# Designing a two-helix binder against an AraC family regulator

The target is the AraC family transcriptional regulator from Actinoplanes, and the sequence shown may be only one domain of it.

Target sequence: MSAEEAAIRAICLMREKLGENLTLDDLARAAMFSKFHFSRVFQKVSGISPGHFLSAVRIKEAQRLLATTPRTVADIGATVGYTSLGTFTSKFSRSVGLSPGAFRHQYSRPRAPRPRYTPPVCGATISGELNALSNIDQGPTFVGLFPEPIAEGFPTSWTIVNRPGPYQLYGIGRGTWHVVAHCLGPEFGGSRPGPARGARCEVGARSGPVSFQPRQYVRTVDITLHTLREFDPPALLSMPAAMS

Starting binder, 74 residues: DEIKIILMIFIILQEILDKLMQQAQKNGNPEGIAEIQEAMVELKEDFVFLILIVMRRRRRRRRRRRKKRRKIRW

Folding the sequences together gives this model.
């Protein structure tokens, strides 16, 4: 059994039982791996830990419930597997960029302040080519830079490209980063995804890790869009590109 | 539609700022680089703000339509 098949089995269990108290042993057993190897194999395939992926699945379902039901924030948090409202609210806010209440009402705030911008005296740049396979109908595509290969929280740098071609991300500080791309939905002029087995029809890419050596200020990172597979992490960010 | 128009304008302005940034970097113009980065931040903040306003208006319209459920005529 391939590592990808093993990860997919674990993810299927996550989706089936996201509201339950799943353990690493439960996930390893579903993947038909020993727990000693499961986490490493899962992270190699999906790019993030099994616990992180489960959290992402739970937050994505919470977004859906917040948008489509009148249920309370506390009830939704419990339904998606959180035992503490505080833990749920904190994780949701960090991942999505809005509190659950703000997400449900979608914009309780006026203008975002500009306090986070600091002119980069040593900011690095990532440049590259955004490509797509010929069978991919690329619409507008969000490209962002994240600490892990999942569009979660606010990116340290981002751009939107409308077609295959060059992209740039500027103002990048120290750290280890991942380039994560997701095609935007039909409301932004993107194509409605066709049916696909496993990863649905979403289109994206992830590349990394990327870091800058001392005195290195430019890195080239080419990315190729593909239909997301079942083991690719979901997009959680609700910023302009992360529409659920 | 409003979202597609806002996105189109954003992409055009972003492409202009990208070209200006590449020129400023090539010329070694640190003041120009900082000014262009500030403009990019402002553009992105304005884009996010406008998208959120449009999406809030769409959600409020859907909620009002749901509350006015179609009456069954008998």

Every structure and every outcome described here is computed, not measured: the effects are likely, but they remain unverified predictions from a structural model.

## 1. Q37L/V48L/R59L

The first variant makes three swaps in the binder's second helix: Q37L, V48L and R59L. It is predicted to boost binding, so it replaces the starting design as the running best.

Before the change, the binder's Gln37 rests against the target's Tyr117, Val48 sits on Pro240, and Arg59 uses its side chain to hydrogen-bond the backbone of Arg104 while lying against Gln106. Afterward, Leu37 reaches the target's Pro120 and Tyr170, and Leu48 lies against Trp158 and Met239. Leu59 makes only a marginal contact with His105, so a hydrogen bond has been given up. A plausible reading is that larger greasy side chains at 37 and 48 suit these mostly nonpolar neighbors, though the three swaps are not separated.

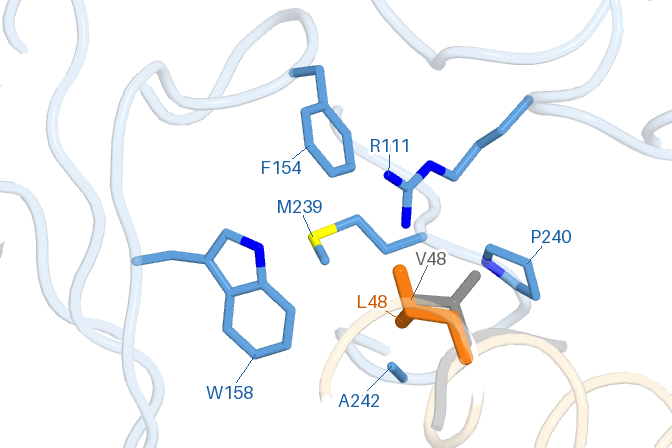
Close-up of V48L, with the old side chain in gray, the new one in orange and the target's residues in blue, including Trp158, Met239 and Pro240. These views use one predicted model apiece and draw its polar contacts as dashes; only those that persist from model to model count as bonds in the text.

## 2. I11V/D18T/M21W

All three swaps here fall in the binder's first helix: I11V, D18T and M21W. The variant scores far below the running best, which stays in place.

Val11 keeps its predecessor's contact with the target's Asn162. The clearer loss is at 18, where Asp18 hydrogen-bonds to and rests against the target's Tyr170, while Thr18 just grazes Gln168 and Tyr170. Trp21 still covers Tyr170 and adds Thr125. The missing hydrogen bond at 18 may contribute to the drop, but the bulkier tryptophan arrives with it, and the two effects can't be told apart.

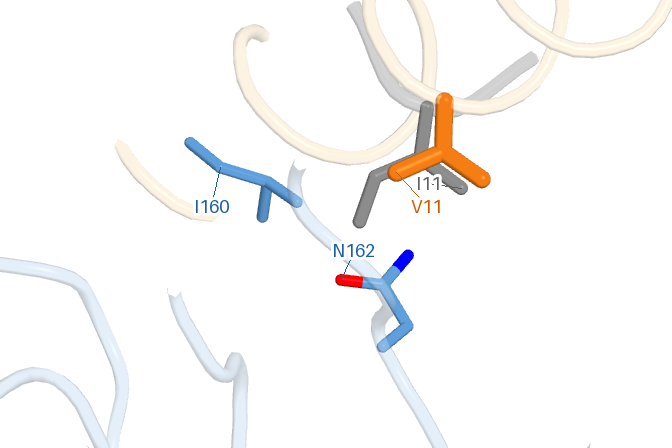
Close-up of I11V beside the target's Ile160 and Asn162.

## 3. F10Y/F49Y

Two phenylalanines become tyrosines, F10Y in helix 1 and F49Y in helix 2. Predicted affinity is lower, and the running best is kept.

Phe10 sits against the target's Trp158 and Ile160; Tyr10 holds on to Ile160 but loses Trp158. Nearby, the binder's Gln14 no longer hydrogen-bonds to Thr159 or to the backbone of Ile160. Tyr49 gains contact with the target's Pro110, where Phe49 had no steady partner. One likely factor is the added hydroxyl at 10, a polar group placed in a largely greasy spot.

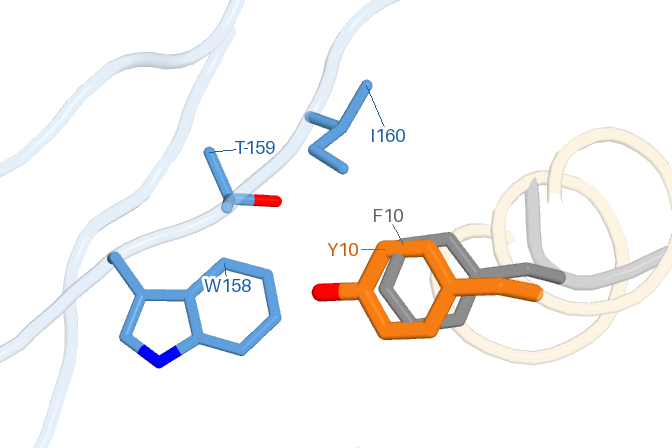
Close-up of F10Y, with the target's Trp158, Thr159 and Ile160.

## 4. L7I/L48R

This variant pairs L7I in the first helix with L48R in the second. By the score it is far inferior, and the running best does not change.

Ile7 keeps the target's Pro140 and Phe188 but drops Ile160. At 48, the leucine that rested on Trp158 and Met239 gives way to an arginine that hydrogen-bonds to Ser108 and lies against Met243 and Ser244. The binder's Phe47 also picks up Met243. New contacts, then, do not guarantee a better score. Placing a charged side chain where a greasy one had nonpolar neighbors is a reasonable suspect, with L7I as a possible accomplice.

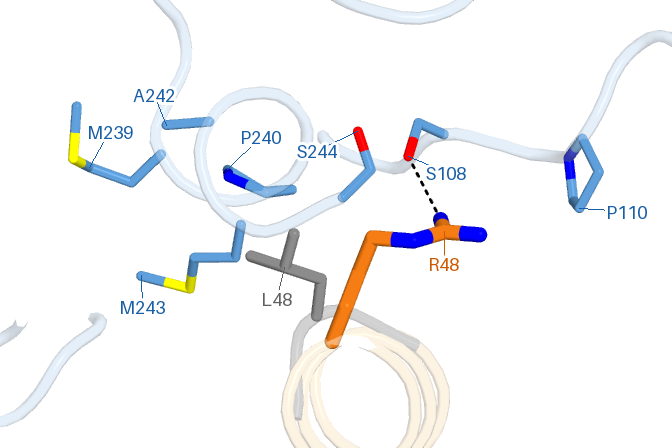
Close-up of L48R, showing the target's Ser108, Met239, Met243 and Ser244 among its neighbors.

## 5. P30Q/M40N

The swaps are P30Q, near the start of helix 2, and M40N, further along it. Together they are expected to reduce affinity, so the variant is set aside.

Residue 30 has no steady target contact before or after. Residue 40 touches the target's Tyr170 in both versions, but asparagine is shorter and more polar than methionine, which may make it a poorer partner for the aromatic ring. Around it the contacts rearrange: Asp18 now hydrogen-bonds through its backbone to the target's Gln168 and Tyr170, and Gln22 gains Gln168, while Gln14 loses its hydrogen bonds to Thr159 and to the backbone of Ile160.

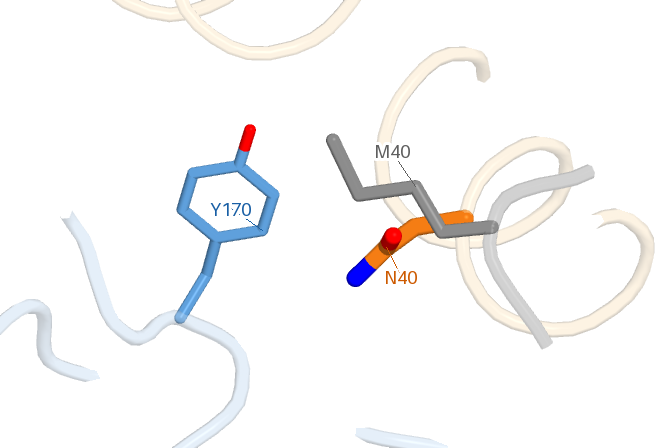
Close-up of M40N next to the target's Tyr170.

## 6. F10W/Q25N/K44E

Two swaps lie in helix 1, F10W and Q25N, and one in helix 2, K44E. The variant scores far below the running best, which carries on unchanged.

In the running best, Phe10 lies against the target's Trp158 and Ile160, Gln25 hydrogen-bonds to Thr125, and the side chain of Lys44 hydrogen-bonds the backbone of Trp158. For the variant, the model settles on no reliable placement, so there are no new contacts to interpret. Tryptophan is larger than phenylalanine and may not fit at 10, but K44E also reverses a charge, and nothing here separates the two.

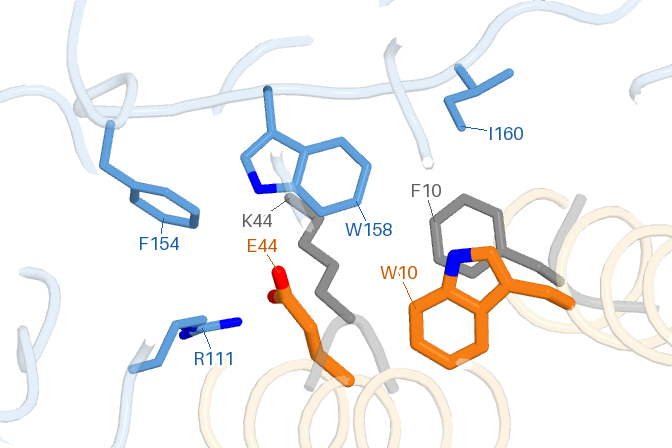
Close-up of K44E and F10W, with the variant laid onto the earlier design's pose near the target's Trp158 and Ile160.

## 7. L37A/M55I

Both swaps are in helix 2: L37A and M55I. The pair is predicted to diminish binding, and the running best stands.

Leu37 rests on the target's Pro120 and Tyr170; Ala37 has no steady contact at all. Met55, which lies against Phe188 and Ala241, becomes an isoleucine that only skims Gln106 and Pro240. The simplest inference is lost greasy surface: alanine is too small to replace leucine, and Ile55 does not recover the methionine's contacts.

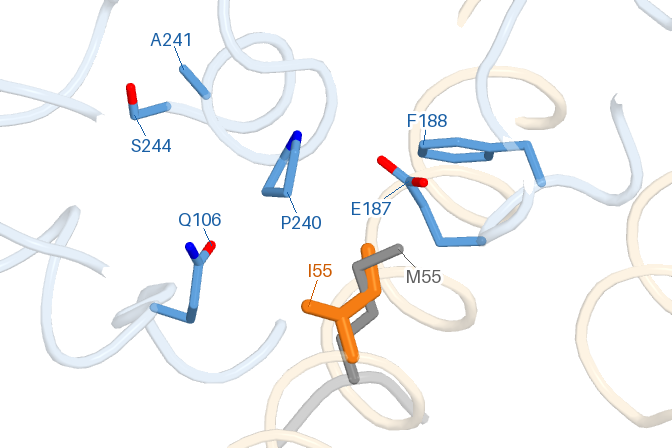
Close-up of M55I among the target's Gln106, Phe188, Pro240 and Ala241.

## 8. L17I/K44Q

L17I changes helix 1 and K44Q changes helix 2. This variant is superior by the score and becomes the running best.

Residue 17 has no steady target contact in either version. Gln44 does what Lys44 did: its side chain hydrogen-bonds the backbone of the target's Trp158 and rests against that residue. What differs lies near the start of helix 2, where the binder's Pro30 now meets Pro120, Glu31 meets Pro119, and Ile33 meets Cys122. The contacts at the swapped positions don't explain the gain; the most they show is that a neutral side chain can do lysine's job at 44.

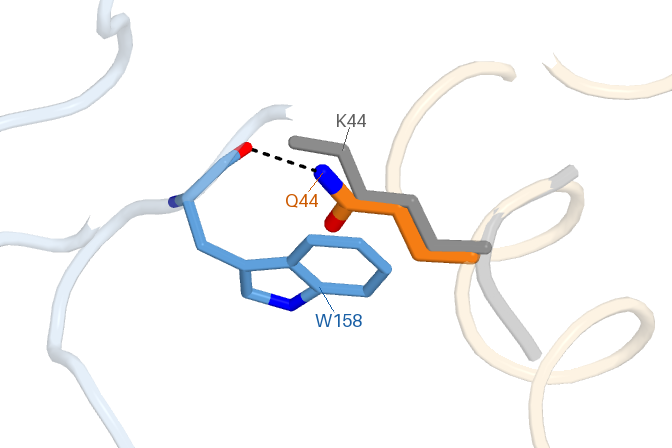
Close-up of K44Q against the target's Trp158.

## 9. P30V/Q44W

Two positions in helix 2 change, P30V and Q44W. Predicted affinity is much lower, and the running best remains.

Pro30 had been touching the target's Pro120, and Gln44 had been hydrogen-bonding the backbone of Trp158. The model finds no dependable arrangement for this variant, so its contacts can't be compared. Tryptophan is far bulkier than glutamine and lacks its amide group, which offers a possible reason, though P30V may share the blame.

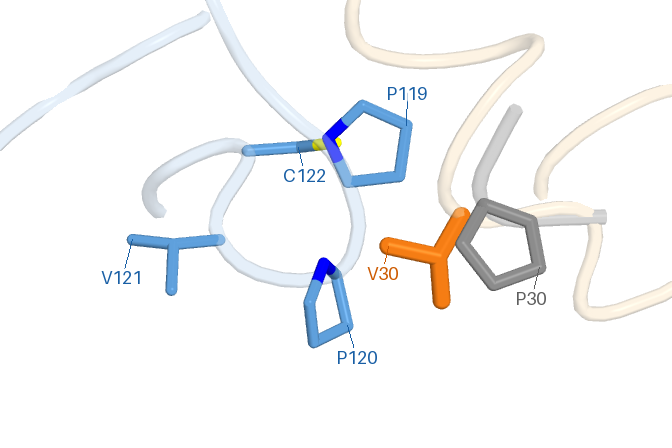
Close-up of P30V, with the variant laid onto the earlier design's pose near the target's Pro119, Pro120 and Cys122.

## 10. Q22N/K71R

Q22N sits in helix 1 and K71R far along helix 2. The score barely moves, and the running best is retained.

Neither position has a steady target contact before or after, and both swaps are chemically mild, which fits the flat result. Some neighbors do shift: Leu37 gains the target's Pro119, while Pro30 loses Pro120, Glu31 loses Pro119 and Ala34 loses Tyr117. Those contacts can evidently come and go in the model without much predicted cost.

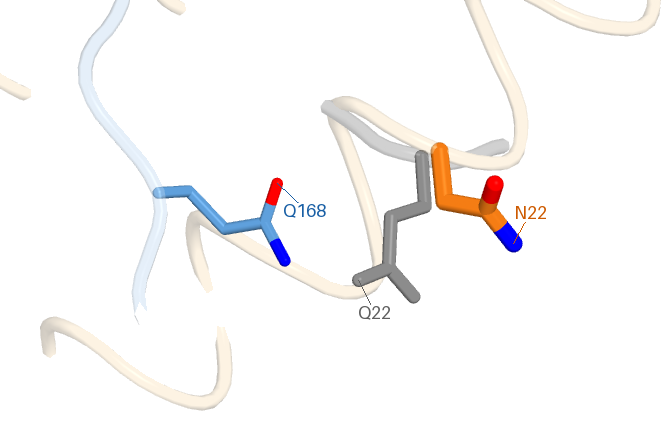
Close-up of Q22N near the target's Gln168.

## 11. E45L/M55F/R73W

Three swaps fall in helix 2: E45L, M55F and R73W. The variant is far inferior by the score and is not carried forward.

Glu45 forms a salt bridge with the target's Arg114. Leu45 can't, and merely brushes a group of residues that includes Arg109 and Arg111. Phe55 gains Glu187 and Met243, and residue 73 touches nothing steadily in either form. Elsewhere, the binder's Asp46 forms a salt bridge with Arg109, while Leu52 loses Ser108. With one charge pair lost and another gained, the contacts do not account for so large a drop.

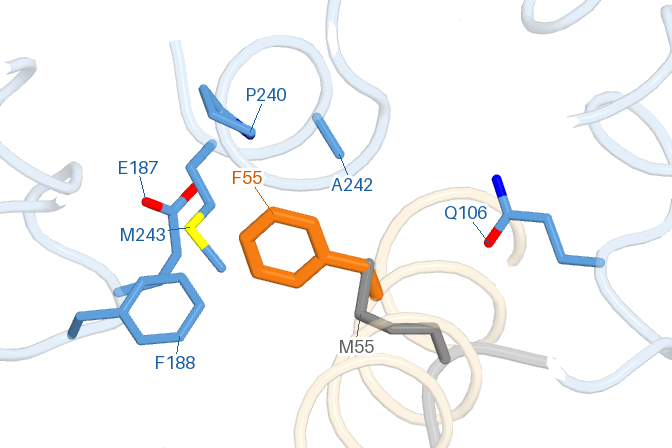
Close-up of M55F with the target's Glu187, Phe188 and Met243.

## 12. E45L/L52Q

E45L appears again, this time beside L52Q, also in helix 2. The result is roughly level with the running best, which keeps its place.

The salt bridge to the target's Arg114 is lost once more. Gln52 keeps Gln106 and Ser108 and adds Tyr107 and Pro240, while the binder's Arg63 gives up its hydrogen bond to the backbone of Arg104. Glutamine's polar side chain seems at home among these partly polar neighbors, and its extra contacts may offset what is lost. Either way, losing the charge pair at 45 need not be costly.

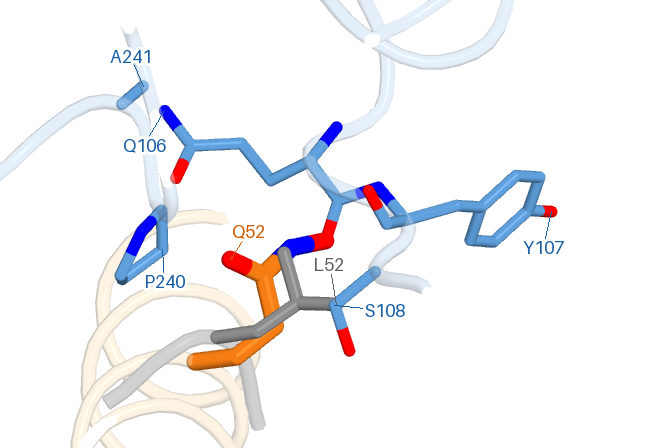
Close-up of L52Q with the target's Gln106, Tyr107, Ser108 and Pro240.

## 13. F10L/E45D/F49M

F10L alters helix 1, while E45D and F49M alter helix 2. Affinity is expected to be lower than the running best's, so the variant is dropped.

Leu10 keeps the target's Trp158 but loses Ile160. Asp45 retains the salt bridge with Arg114 and adds one with Arg116, and Met49 gains Pro110. The contacts of Pro30, Glu31 and Ile33 with the target disappear. Since the charge pairing survives, the smaller, non-aromatic side chain at 10 is one candidate for the loss, though not a proven one.

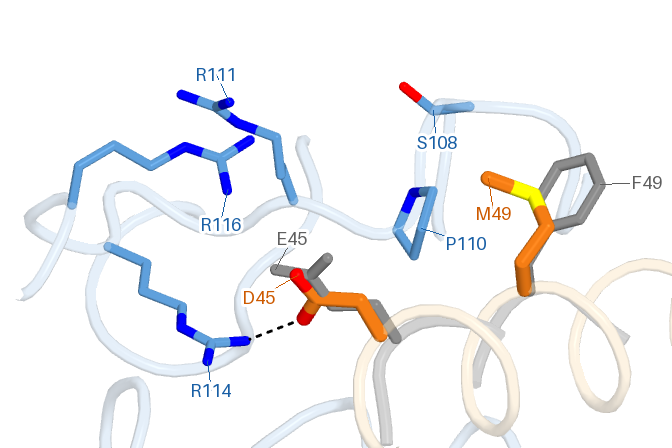
Close-up of E45D and F49M, with the target's Pro110, Arg114 and Arg116.

## 14. M21Q/R56S

This variant combines M21Q in helix 1 with R56S in helix 2. It scores far below the running best, which holds.

Met21 rests on the target's Tyr170. Arg56 lies along Gln106 and Tyr107, and its side chain hydrogen-bonds the backbone of Gln106. The variant has no trustworthy predicted placement, so what replaces these contacts is unknown. Serine is much shorter than arginine and probably can't reach the same partners, but M21Q also puts a polar side chain against an aromatic ring.

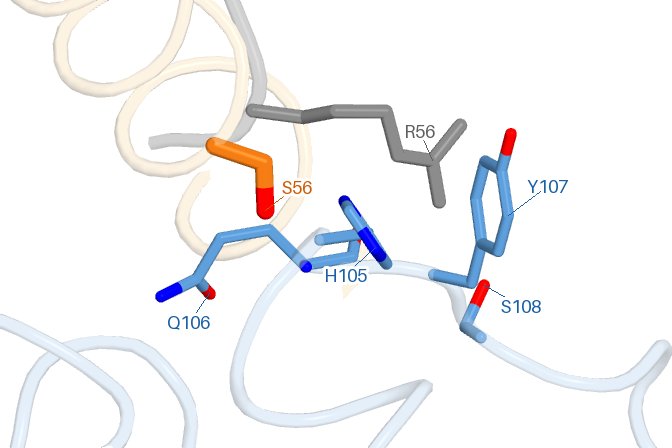
Close-up of R56S, with the variant laid onto the earlier design's pose near the target's Gln106 and Tyr107.

## 15. K4E/M55L

K4E lies near the start of helix 1, and M55L in helix 2. The pair is predicted to weaken binding, and the running best survives.

Lys4 lies against the target's Glu187 and Phe188; Glu4 touches Gly189 instead. Leu55 gains Phe188, which Met55 does not steadily reach in the running best. The binder's Leu7, however, loses Phe188, and Pro30 and Glu31 lose their proline partners. Charge offers a likely reason: a positive side chain suits the neighborhood of Glu187, and a negative one does not.

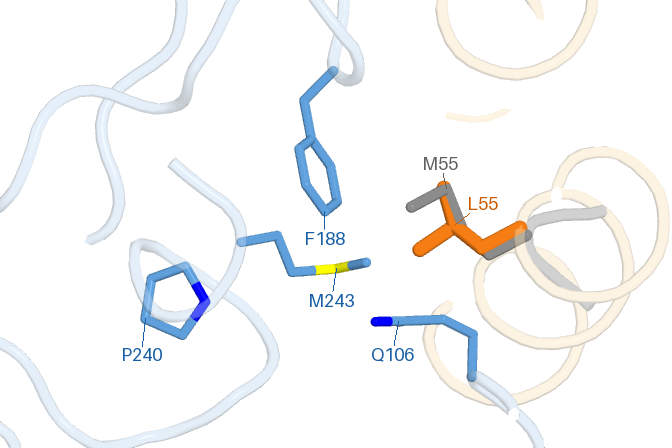
Close-up of M55L with the target's Gln106, Phe188 and Met243.

## 16. E42K/E45H/F47V

Three helix 2 positions change: E42K, E45H and F47V. Predicted affinity is far lower, and the running best is untouched.

Residue 42 has no steady contact in either version. His45 trades the salt bridge with the target's Arg114 for contact with Pro115. Phe47 rests on Trp158 and Ile160, whereas Val47 reaches neither. The whole pose shifts, and the contacts of Pro30, Glu31 and Ile33 vanish. Valine's smaller size may leave the Trp158 and Ile160 surface poorly covered, though the other swaps could also contribute.

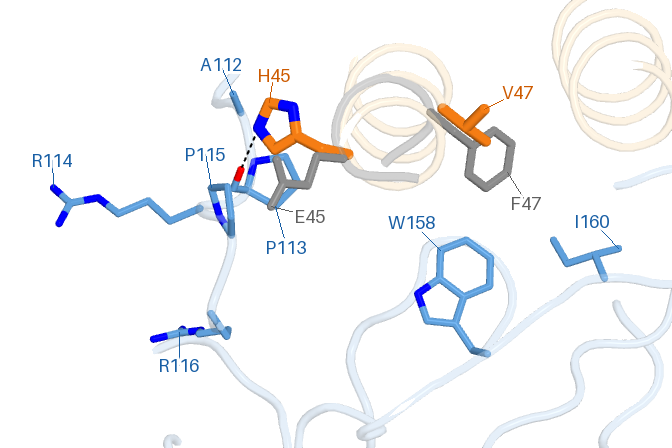
Close-up of E45H and F47V, with the target's Arg114, Pro115, Trp158 and Ile160.

## 17. P30Q/L37I/E45D

The swaps P30Q, L37I and E45D all sit in helix 2. The variant is inferior by the score, leaving the running best as it was.

Gln30 loses the target's Pro120. Leu37 touches Tyr117, Cys122, Tyr170 and Gly171, but Ile37 keeps only Gly171. Asp45 preserves the salt bridge with Arg114. Isoleucine is as greasy as leucine but differently branched, so shape rather than polarity may matter at 37, with P30Q as another possible contributor.

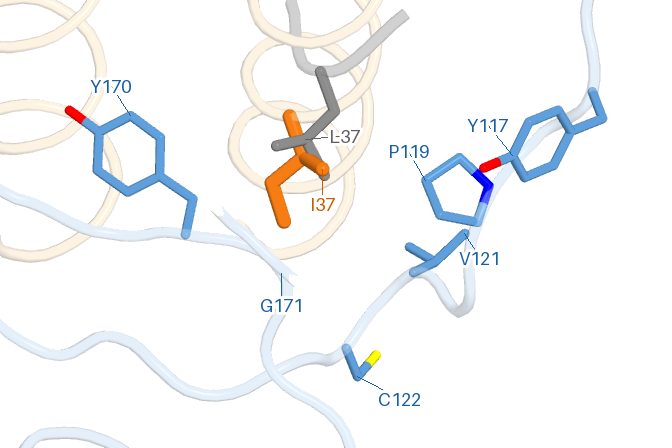
Close-up of L37I among the target's Tyr117, Cys122, Tyr170 and Gly171.

## The final design

The overall best is the L17I/K44Q variant, which also carries Q37L, V48L and R59L. It is predicted to bind far better than the starting design.

Final binder: DEIKIILMIFIILQEIIDKLMQQAQKNGNPEGIAEILEAMVELQEDFLFLILIVMRRRLRRRRRRRKKRRKIRW

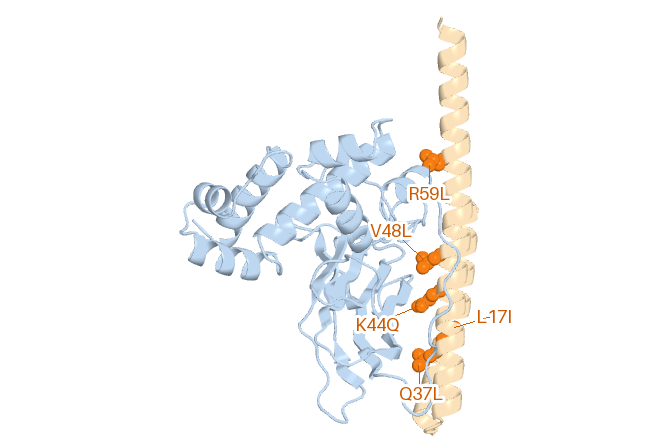
The whole final complex, with the target in pale blue, the binder in pale orange and the side chains that differ from the start as orange spheres.

## What this target wants from a binder

These lessons are what the predictions favor. Every variant combined swaps, so none is proven for a single position.

The center of the interface is greasy and aromatic. Facing the target's Trp158 and Ile160, positions 10 and 47 favor phenylalanine: tyrosine, tryptophan and leucine at 10, and valine at 47, all appear in losing variants. Position 48, near Trp158 and Met239, favors leucine over arginine. Around Tyr170, leucine at 37 looks better than alanine or isoleucine, and methionine looks suitable at 21 and 40.

Polar side chains earn their place where they have a definite partner. Asp18 pairs with Tyr170, and Arg56 with the backbone of Gln106. At 44, glutamine keeps lysine's hydrogen bond to the backbone of Trp158, while glutamate and tryptophan both appear in variants that fail badly. Lysine at 4 suits the nearby Glu187.

Some positions call for caution. Glu45 forms a salt bridge with Arg114, yet one variant without it holds level, and aspartate keeps the bridge in two that score lower. Isoleucine, phenylalanine and leucine at 55 all sit in losing variants, so methionine is the safer choice. Contacts made by Pro30 and Glu31 can vanish at little predicted cost.

Above all, avoid putting charge into the greasy center, shrinking the side chains that cover it, or forcing extra bulk into it. A new contact is not by itself a sign of a better binder.